A serine in a loop of the target, an archaeal STAS domain-containing protein, lay between CDR2 and CDR3 of the starting nanobody, just beyond the acidic end of a helix. All structures and effects on binding described here were predicted by computation, and none was measured.

Target sequence: MVKRILLSQEFGNNIFTRRTISAFFEKINSRKEAEIMLDFKSVDFISRSCADEYLKQKEESSKKIVERNMSQEICSMFNAVQSQYEKKGFTVSFVNCINNNKKIPA

Starting nanobody sequence: EVQLVESGGGQVETGGSLRLSCQASGSTFSILPMAWFRQRPGKEREFVATIKMRSGKITYGSSVKGRFTISRDNAKSTVYLQMNSLKPEDTAVYYCYAKQPGSVSWGQGTQVTVSS

Here is the predicted structure of the unmutated complex.
């Protein structure tokens, strides 16, 4: 079972408060679904601190997290933060931007 | 590849208790995100409980909160689910789950049957 969540409904168009990211993951981690699709439609901005918190929370979550509809600006921020995790030697679940805006499977 | 073996299932009366165990083996990672899910008759598999590998923070599904307790013994590579005040609606196959980079692993499941 896959649950789709529109992040603009959770955060609005701009994500800049780290604590709101951690609180959001607490809510989704208690959901019954094993897989969560996070939809970034209409999300224009994420701060570096929030992108960092997002990746930490995703790595520790028992949910399979799949991202969709990220803008190029959002993808660029995640790519910048993800390179730092690689340097630390952590095996993490990365946000995949390559197929983000192409085909969305039904 | 991580292998997960559940044990501790069985039949119990309403109000009874059971303790499930899940032992992990074959991992090159000493710490993985692990959880319990269950599949009730005619339903999709659903989340029951998890314990975060570093912080130890615990999350429960709403239907089991207050009745079930998850714990972990890192020395034995084992996660436990203590199930108290069992109800007929808790009848299900209980699955251990581990998340790995790029994949997930499921145990084969252990049957729990709660009779009225």
């Amino acid at each position: 079972m896959v649950k789709r969540i529109l992040l603009s409904q959770e955060f609005g168009n701009n994500i800049f408060t780290r604590r709101t990211i951690s609180a959001f993951f607490e809510k989704i981690n208690s959901r019954k679904e094993a897989e969560i699709m996070l939809d970034f439609k209409s999300v224009d901005f994420i701060s570096r601190s929030c992108a960092d918190e997002y990746l930490k929370q995703k790595e520790e979550s028992s949910k399979k997290i799949v991202e969709r509809n990220m803008s190029q600006e959002i993808c660029s921020m995640f790519n910048a933060v993800q390179s730092q995790y690689e340097k630390k030697g952590f095996t993490v679940s990365f946000v995949n931007c390559i197929n983000n805006n192409k085909k969305i499977p039904a | 590849e991580v292998q997960l073996v559940e044990s501790g299932g069985g039949q119990v009366e309403t109000g009874g208790s059971l303790r499930l165990s899940c032992q992990a083996s074959g991992s090159t990672f000493s710490i993985l995100p692990m959880a319990w899910f269950r599949q009730r008759p005619g339903k999709e598999r659903e989340f029951v409980a998890t314990i975060k590998m570093r912080s130890g923070k615990i999350t429960y599904g709403s239907s089991v909160k207050g009745r079930f307790t998850i714990s972990r013994d890192n020395a034995k590579s084992t996660v436990y689910l203590q199930m108290n005040s069992l109800k007929p609606e808790d009848t299900a196959v209980y699955y251990c789950y581990a998340k790995q980079p790029g994949s997930v692993s499921w145990g084969q499941g252990t049957q729990v049957t709660v009779s009225s």

Numbering runs sequentially along each chain and follows no antibody scheme. The serine, target S62, was contacted by binder T50 and Y97, while binder K99 hydrogen-bonded to the target backbone on either side of it. The framework also took part, with binder F47 resting on target S30, R31 and K32. Each mutant was made from, and compared with, the best design at that point, called the parent. All mutations were in the binder.

## Mutant 1: P33I/K57S/K99I

P33I/K57S/K99I weakened the predicted interaction with the target and was dropped. In the parent, binder P33 grazed target E59, E60 and S61, binder K57 formed a salt bridge with target E26, and binder K99 hydrogen-bonded to the backbone of target K58, S61 and K63. The mutant could not be placed reliably. An isoleucine side chain cannot donate lysine's hydrogen bonds, a plausible cause, but the mutations were not separated.

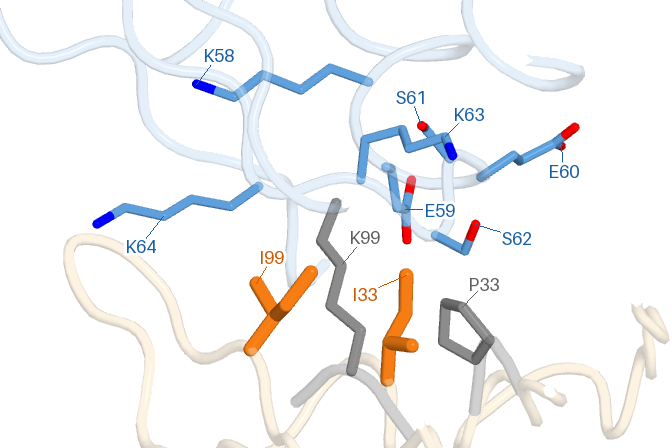
K99I and P33I beside target residues K58 to K64, with old side chains in gray, new ones in orange and target residues in blue. Only one of the repeated predictions is pictured each time, with dashes for its possible hydrogen bonds; only those that persist from model to model count as bonds in the text.

## Mutant 2: S103T

Compared with the parent, S103T was predicted to be about equivalent and was not kept. Neither serine nor threonine at this CDR3 position held a lasting contact with the target. Binder P101 lost its packing against target T91, at no evident cost.

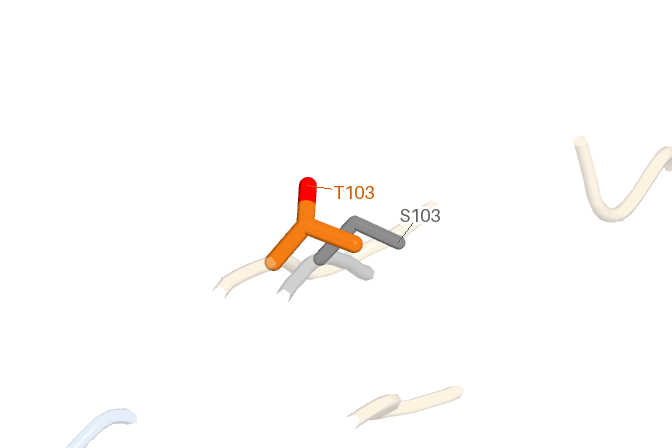
S103T, with no target residue near enough to be drawn.

## Mutant 3: F29L/A35L/T50S

The nanobody with F29L/A35L/T50S was a weaker predicted hit than the parent, which stayed in place. In CDR1, F29 had rested against target T91 and A35 had just reached target S62, a residue also contacted by T50 of CDR2. No dependable binding mode emerged for the mutant. Either crowding by the larger residue at 35 or lost packing at 29 and 50 could have been responsible.

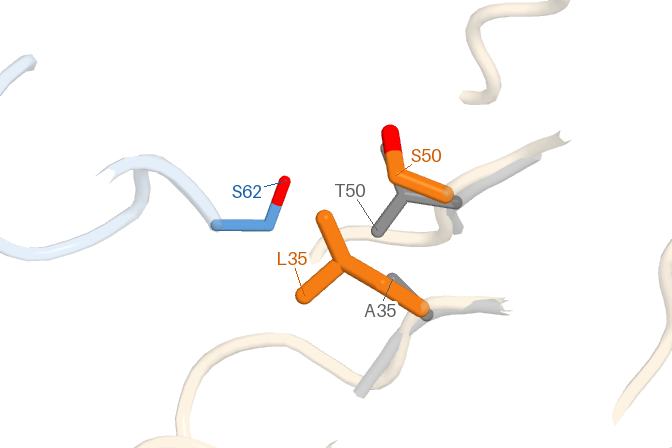
A35L and T50S near target S62, with the mutant laid onto the parent's pose.

## Mutant 4: A35L

A35L alone weakened predicted binding and was discarded. The alanine's light touch on target S62 gave way to a complex with no well-defined arrangement, suggesting too little room for leucine beside the target loop. This mutation could therefore have been enough to impair the preceding mutant, although that did not show F29L or T50S to be harmless.

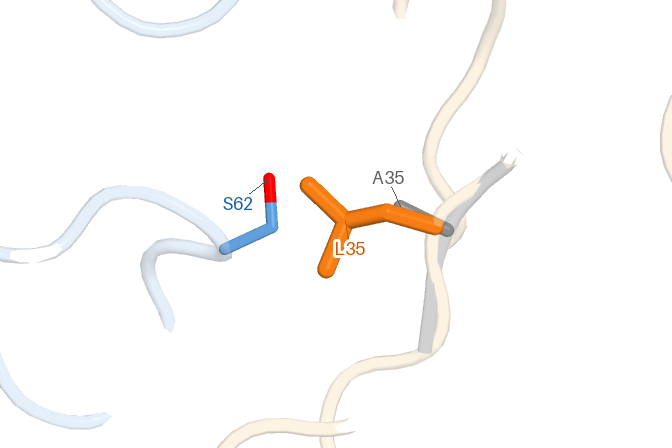
A35L beside target S62, superimposed on the parent's pose.

## Mutant 5: K99Y

Against the target, K99Y made for a worse predicted binder, so the lysine stayed. This CDR3 residue had hydrogen-bonded to the backbone of target K58, S61 and K63, and with tyrosine the nanobody's position became uncertain. Backbone carbonyls exposed at the end of a helix suit a flexible, positively charged donor, a role that a neutral, rigid phenol probably could not fill.

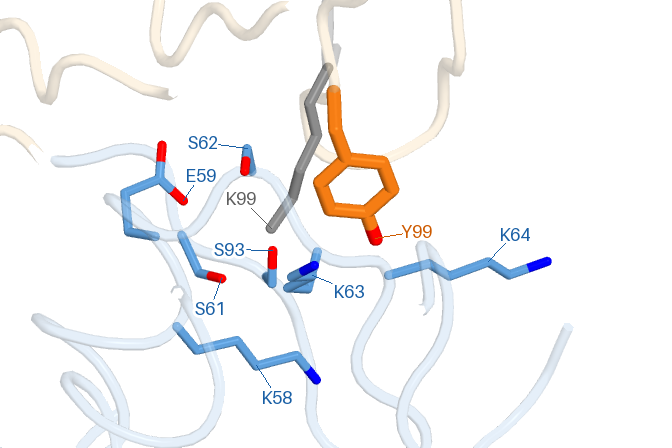
K99Y among target K58, E59, S61, S62, K63, K64 and S93.

## Mutant 6: F29Y/R54L/Y97N

The computed effect of F29Y/R54L/Y97N was a weaker interaction, and the parent was retained. Binder R54, in CDR2, had paired with target E60 and leaned on target F90. Binder Y97 had packed against target S62 and bonded to its backbone, and binder F29 had contacted target T91. The mutant gave no trustworthy complex, so the loss of charge at 54 could not be distinguished from the other changes.

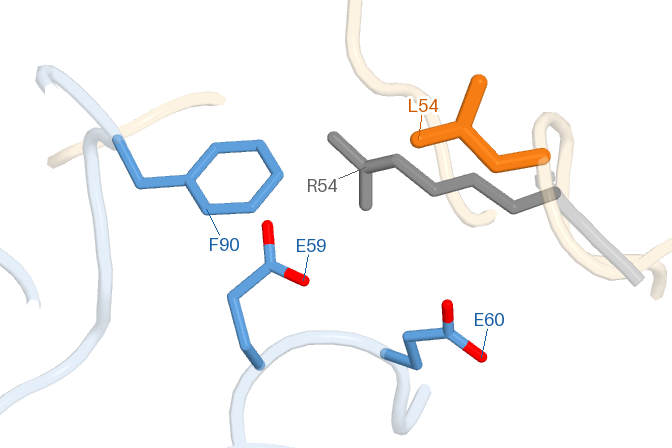
R54L near target E59, E60 and F90, overlaid on the parent's pose.

## Mutant 7: T59F/Y97L/P101V

Relative to the parent, T59F/Y97L/P101V was roughly equal in predicted binding and was not adopted. Binder position 59, in CDR2, shifted its packing from target N29 and S30 to E26 and N29. In CDR3, L97 still lay against target S62 but lacked the hydrogen bond, and V101 contacted target T91 as proline had. Binder K52 gained a hydrogen bond to target Q57, so gains may have offset losses.

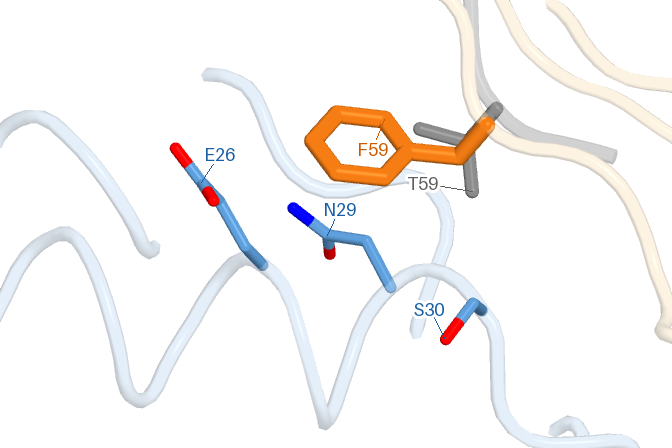
T59F alongside target E26, N29 and S30.

## Mutant 8: A35S

The nanobody carrying A35S was a weaker hit in the predictions and was set aside. Alanine had only skimmed target S62, yet serine left the complex poorly defined. The added hydroxyl may have been confined without a hydrogen-bonding partner. Together with A35L, this suggested a tight space intolerant of added bulk and perhaps of polarity.

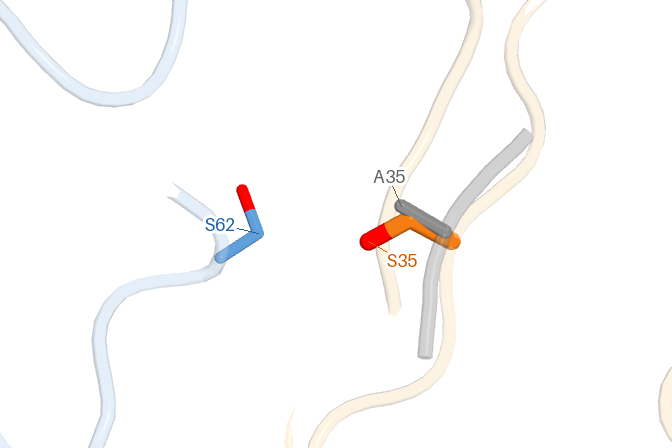
A35S next to target S62.

## Mutant 9: P33L

P33L greatly strengthened predicted binding, and this mutant became the parent. Where the CDR1 proline had only brushed target E59, E60 and S61, leucine packed against E60, S61 and S62. Binder L32 gained contact with target E59, as did binder F37 with target S62, and binder K99 exchanged its backbone partner, target K63, for E59. The longer nonpolar side chain probably filled a gap at the helix end, although removing proline's backbone constraint may also have helped.

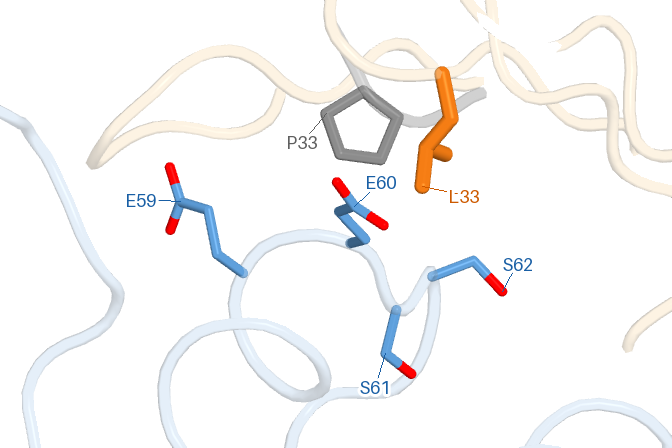
P33L against target E59, E60, S61 and S62.

## Mutant 10: L33T/K57S/T59S

L33T/K57S/T59S made for an essentially unchanged predicted binder and was not carried forward. Binder T33 replaced leucine's packing with a hydrogen bond to the backbone of target E60, and binder K52 gained packing on that glutamate. Binder S57 lost the salt bridge to target E26, while position 59 went from packing against target S30 to grazing N29. The salt bridge thus appeared dispensable here, possibly because the new contacts compensated.

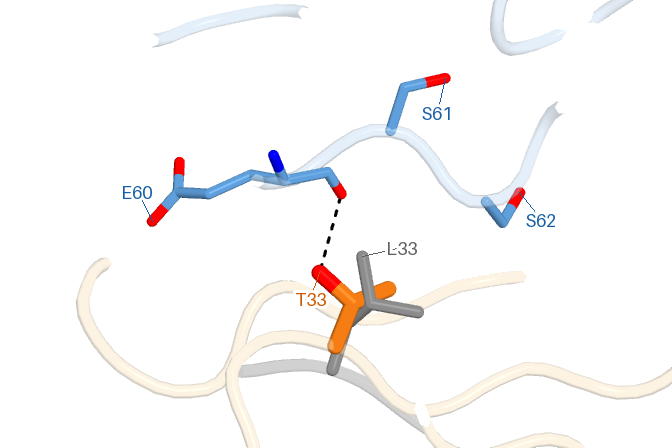
L33T beside target E60, S61 and S62.

## Mutant 11: F29S/K52I/S103T

F29S/K52I/S103T strengthened the modelled interaction, and all three mutations joined P33L in the new parent. In CDR2, K52 had formed a salt bridge with target E60, whereas I52 packed against it. Binder T50 gained a hydrogen bond to target S62, and binder T59 regained packing on target N29. Binder positions 29 and 103 had no stable contact before or after, making K52I the likeliest contributor, though it was not tested alone. Exposed salt bridges often yield little net energy, and a compact nonpolar group may have fitted the glutamate's aliphatic stem better.

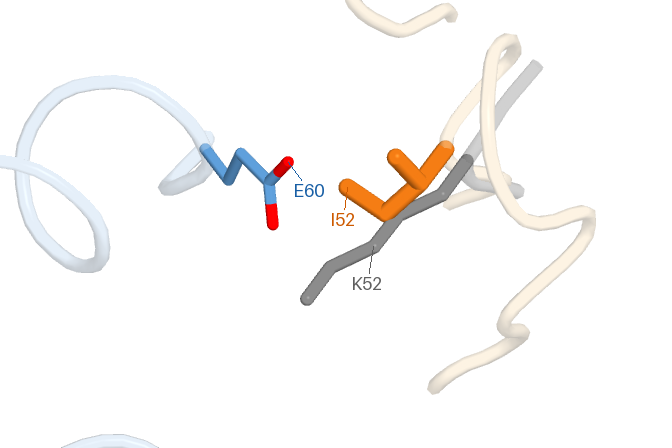
K52I next to target E60.

## Mutant 12: L32F/R54K/K99S

Set against the parent, L32F/R54K/K99S was predicted to bind far more weakly and was rejected. Binder L32 had contacted target E59, and binder R54 had scarcely reached target E60. The mutant had no reliable placement. Serine is probably too short to reproduce the bonds from binder K99 to the backbone of target K58, E59 and S61. That reading agreed with K99Y, although the accompanying mutations may have contributed.

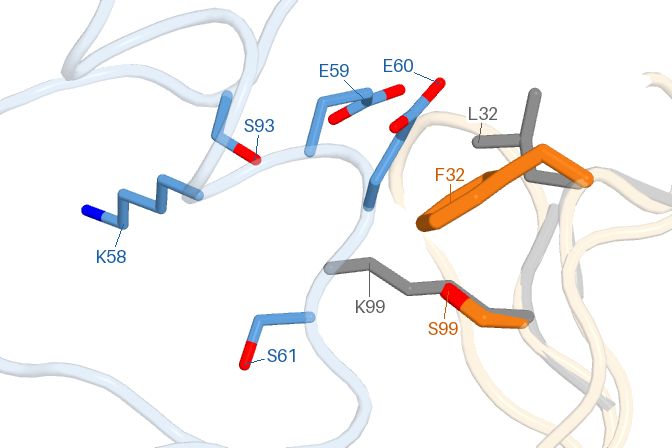
K99S and L32F near target K58 to S61 and S93, laid onto the parent's pose.

## Mutant 13: L32G

With L32G, the nanobody was a comparable predicted hit, and the parent was kept. Glycine removed the packing of this CDR1 residue against target E59 and offered no steady replacement. That contact apparently contributed little.

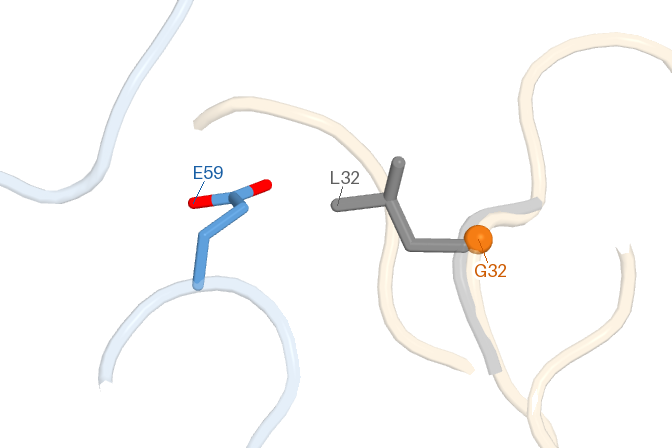
L32G beside target E59.

## Mutant 14: Y97L

Y97L left predicted binding about the same and was not retained. Tyrosine's packing and backbone hydrogen bond at target S62 were reduced to a marginal touch by leucine. As in mutant 7, the hydrogen bond seemed unnecessary when a sizeable hydrophobic residue occupied this CDR3 position.

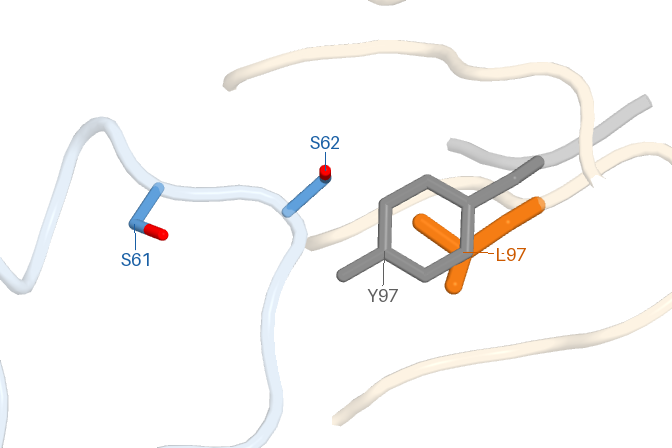
Y97L near target S61 and S62.

## Mutant 15: L33Y/K57H/Y97S

Against the target, L33Y/K57H/Y97S made for a far worse predicted binder and was abandoned. In the parent, binder L33 covered target E60 to S62, binder K57 paired with target E26, and binder Y97 engaged target S62. The mutant settled into no convincing orientation. Tyrosine may have been too large at 33, where leucine and threonine had fitted, or serine too small at 97, but neither effect was isolated.

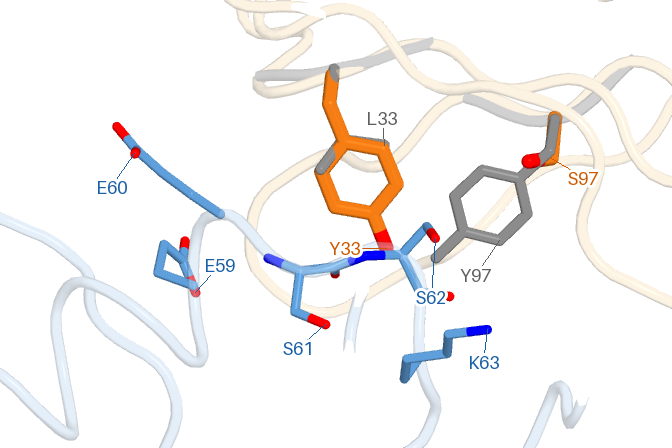
L33Y and Y97S around target E59 to K63, superimposed on the parent's pose.

## Mutant 16: I52W

The predicted effect of I52W was a much weaker interaction, so isoleucine remained. Tryptophan preserved the packing against target E60 and even added a hydrogen bond to its backbone. These contacts did not explain the decline, although the large indole may have been hard to accommodate.

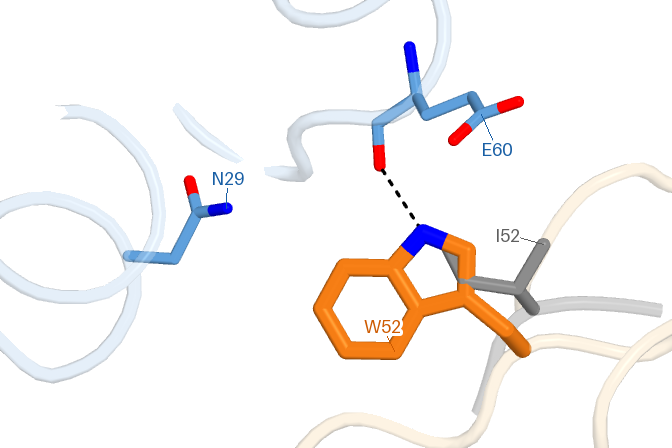
I52W with target N29 and E60.

## Mutant 17: R54H

Compared with the parent, R54H was computed to be about equivalent and was not taken up. Arginine and histidine both made only glancing contact with target E60. The salt bridge that binder R54 had formed in the starting design was already absent, which probably left little to lose.

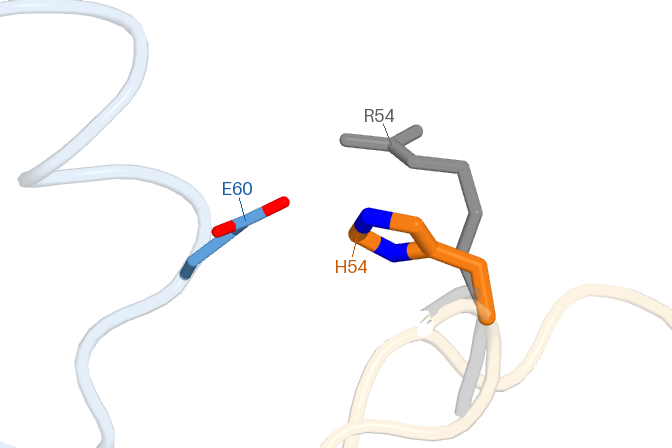
R54H near target E60.

## Mutant 18: Y97G

The nanobody bearing Y97G was a weaker predicted hit and did not replace the parent. Glycine lost both the packing and the backbone hydrogen bond at target S62. Because leucine had been tolerated with very little target contact, bulk at 97 may have mattered partly by supporting neighbouring binder residues. Glycine's flexibility could also have loosened the base of CDR3.

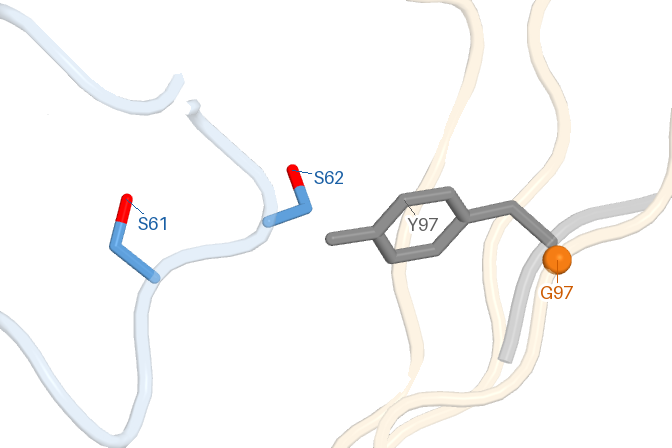
Y97G beside target S61 and S62.

## Mutant 19: L32S/I52G/T59G

L32S/I52G/T59G sharply weakened predicted binding and was discarded. Binder L32 had rested on target E59, binder I52 on target E60, and binder T59 on target N29 and S30. With these side chains trimmed, no credible complex was obtained. The tolerance of L32G pointed toward the CDR2 glycines, which would remove packing and add flexibility, but individual effects were unresolved.

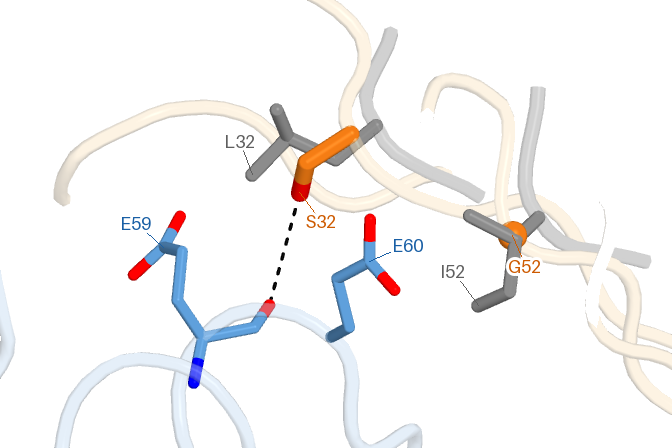
L32S and I52G near target E59 and E60.

## Best design and preferences of the site

The best design was mutant 11, which carried F29S/P33L/K52I/S103T relative to the start. It was predicted to bind far better than the starting nanobody, and its interface was modelled with confidence.

Final nanobody sequence: EVQLVESGGGQVETGGSLRLSCQASGSTSSILLMAWFRQRPGKEREFVATIIMRSGKITYGSSVKGRFTISRDNAKSTVYLQMNSLKPEDTAVYYCYAKQPGTVSWGQGTQVTVSS

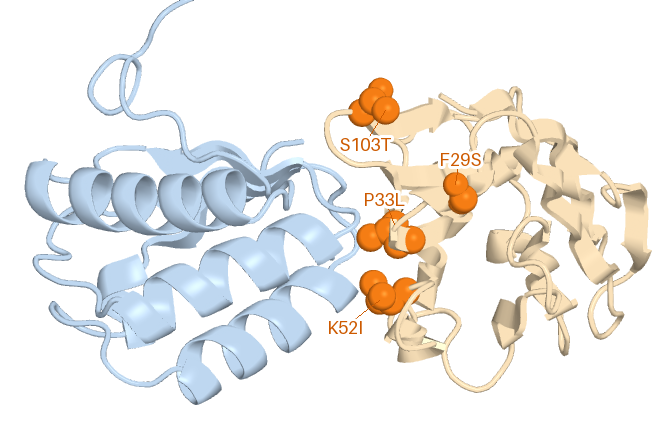
The final complex, with the target in pale blue, the binder in pale orange and the side chains of F29S/P33L/K52I/S103T as orange spheres.

The predictions favored a binder that fitted closely around the helix end and loop from target K58 to S62. They favored lysine at binder position 99 to bond to the target backbone, and leucine at 33 to cover target E60 to S62, with threonine an alternative in one combination. Isoleucine at 52, against target E60, was supported as part of a triple mutation. Around target S62, the preferred binder residues were a small alanine at 35 and a substantial side chain, tyrosine or leucine, at 97.

Binder T50 also hydrogen-bonded to target S62, and framework residues F37, E44, E46 and F47 extended the interface over target M1, S30, K32 and A34, though none of these binder residues was tested individually. Binder positions 32 and 54 accepted single substitutions, and 57, 59 and 101 accepted changes in some combinations.

The predictions argued against replacing binder K99, enlarging A35 even to serine, placing tryptophan at 52 or reducing 97 to glycine. Less directly, they disfavored tyrosine at 33 and paired glycines at 52 and 59. Overall, they favored medium-sized nonpolar side chains against the target's helix end, beside a lysine that reached its backbone.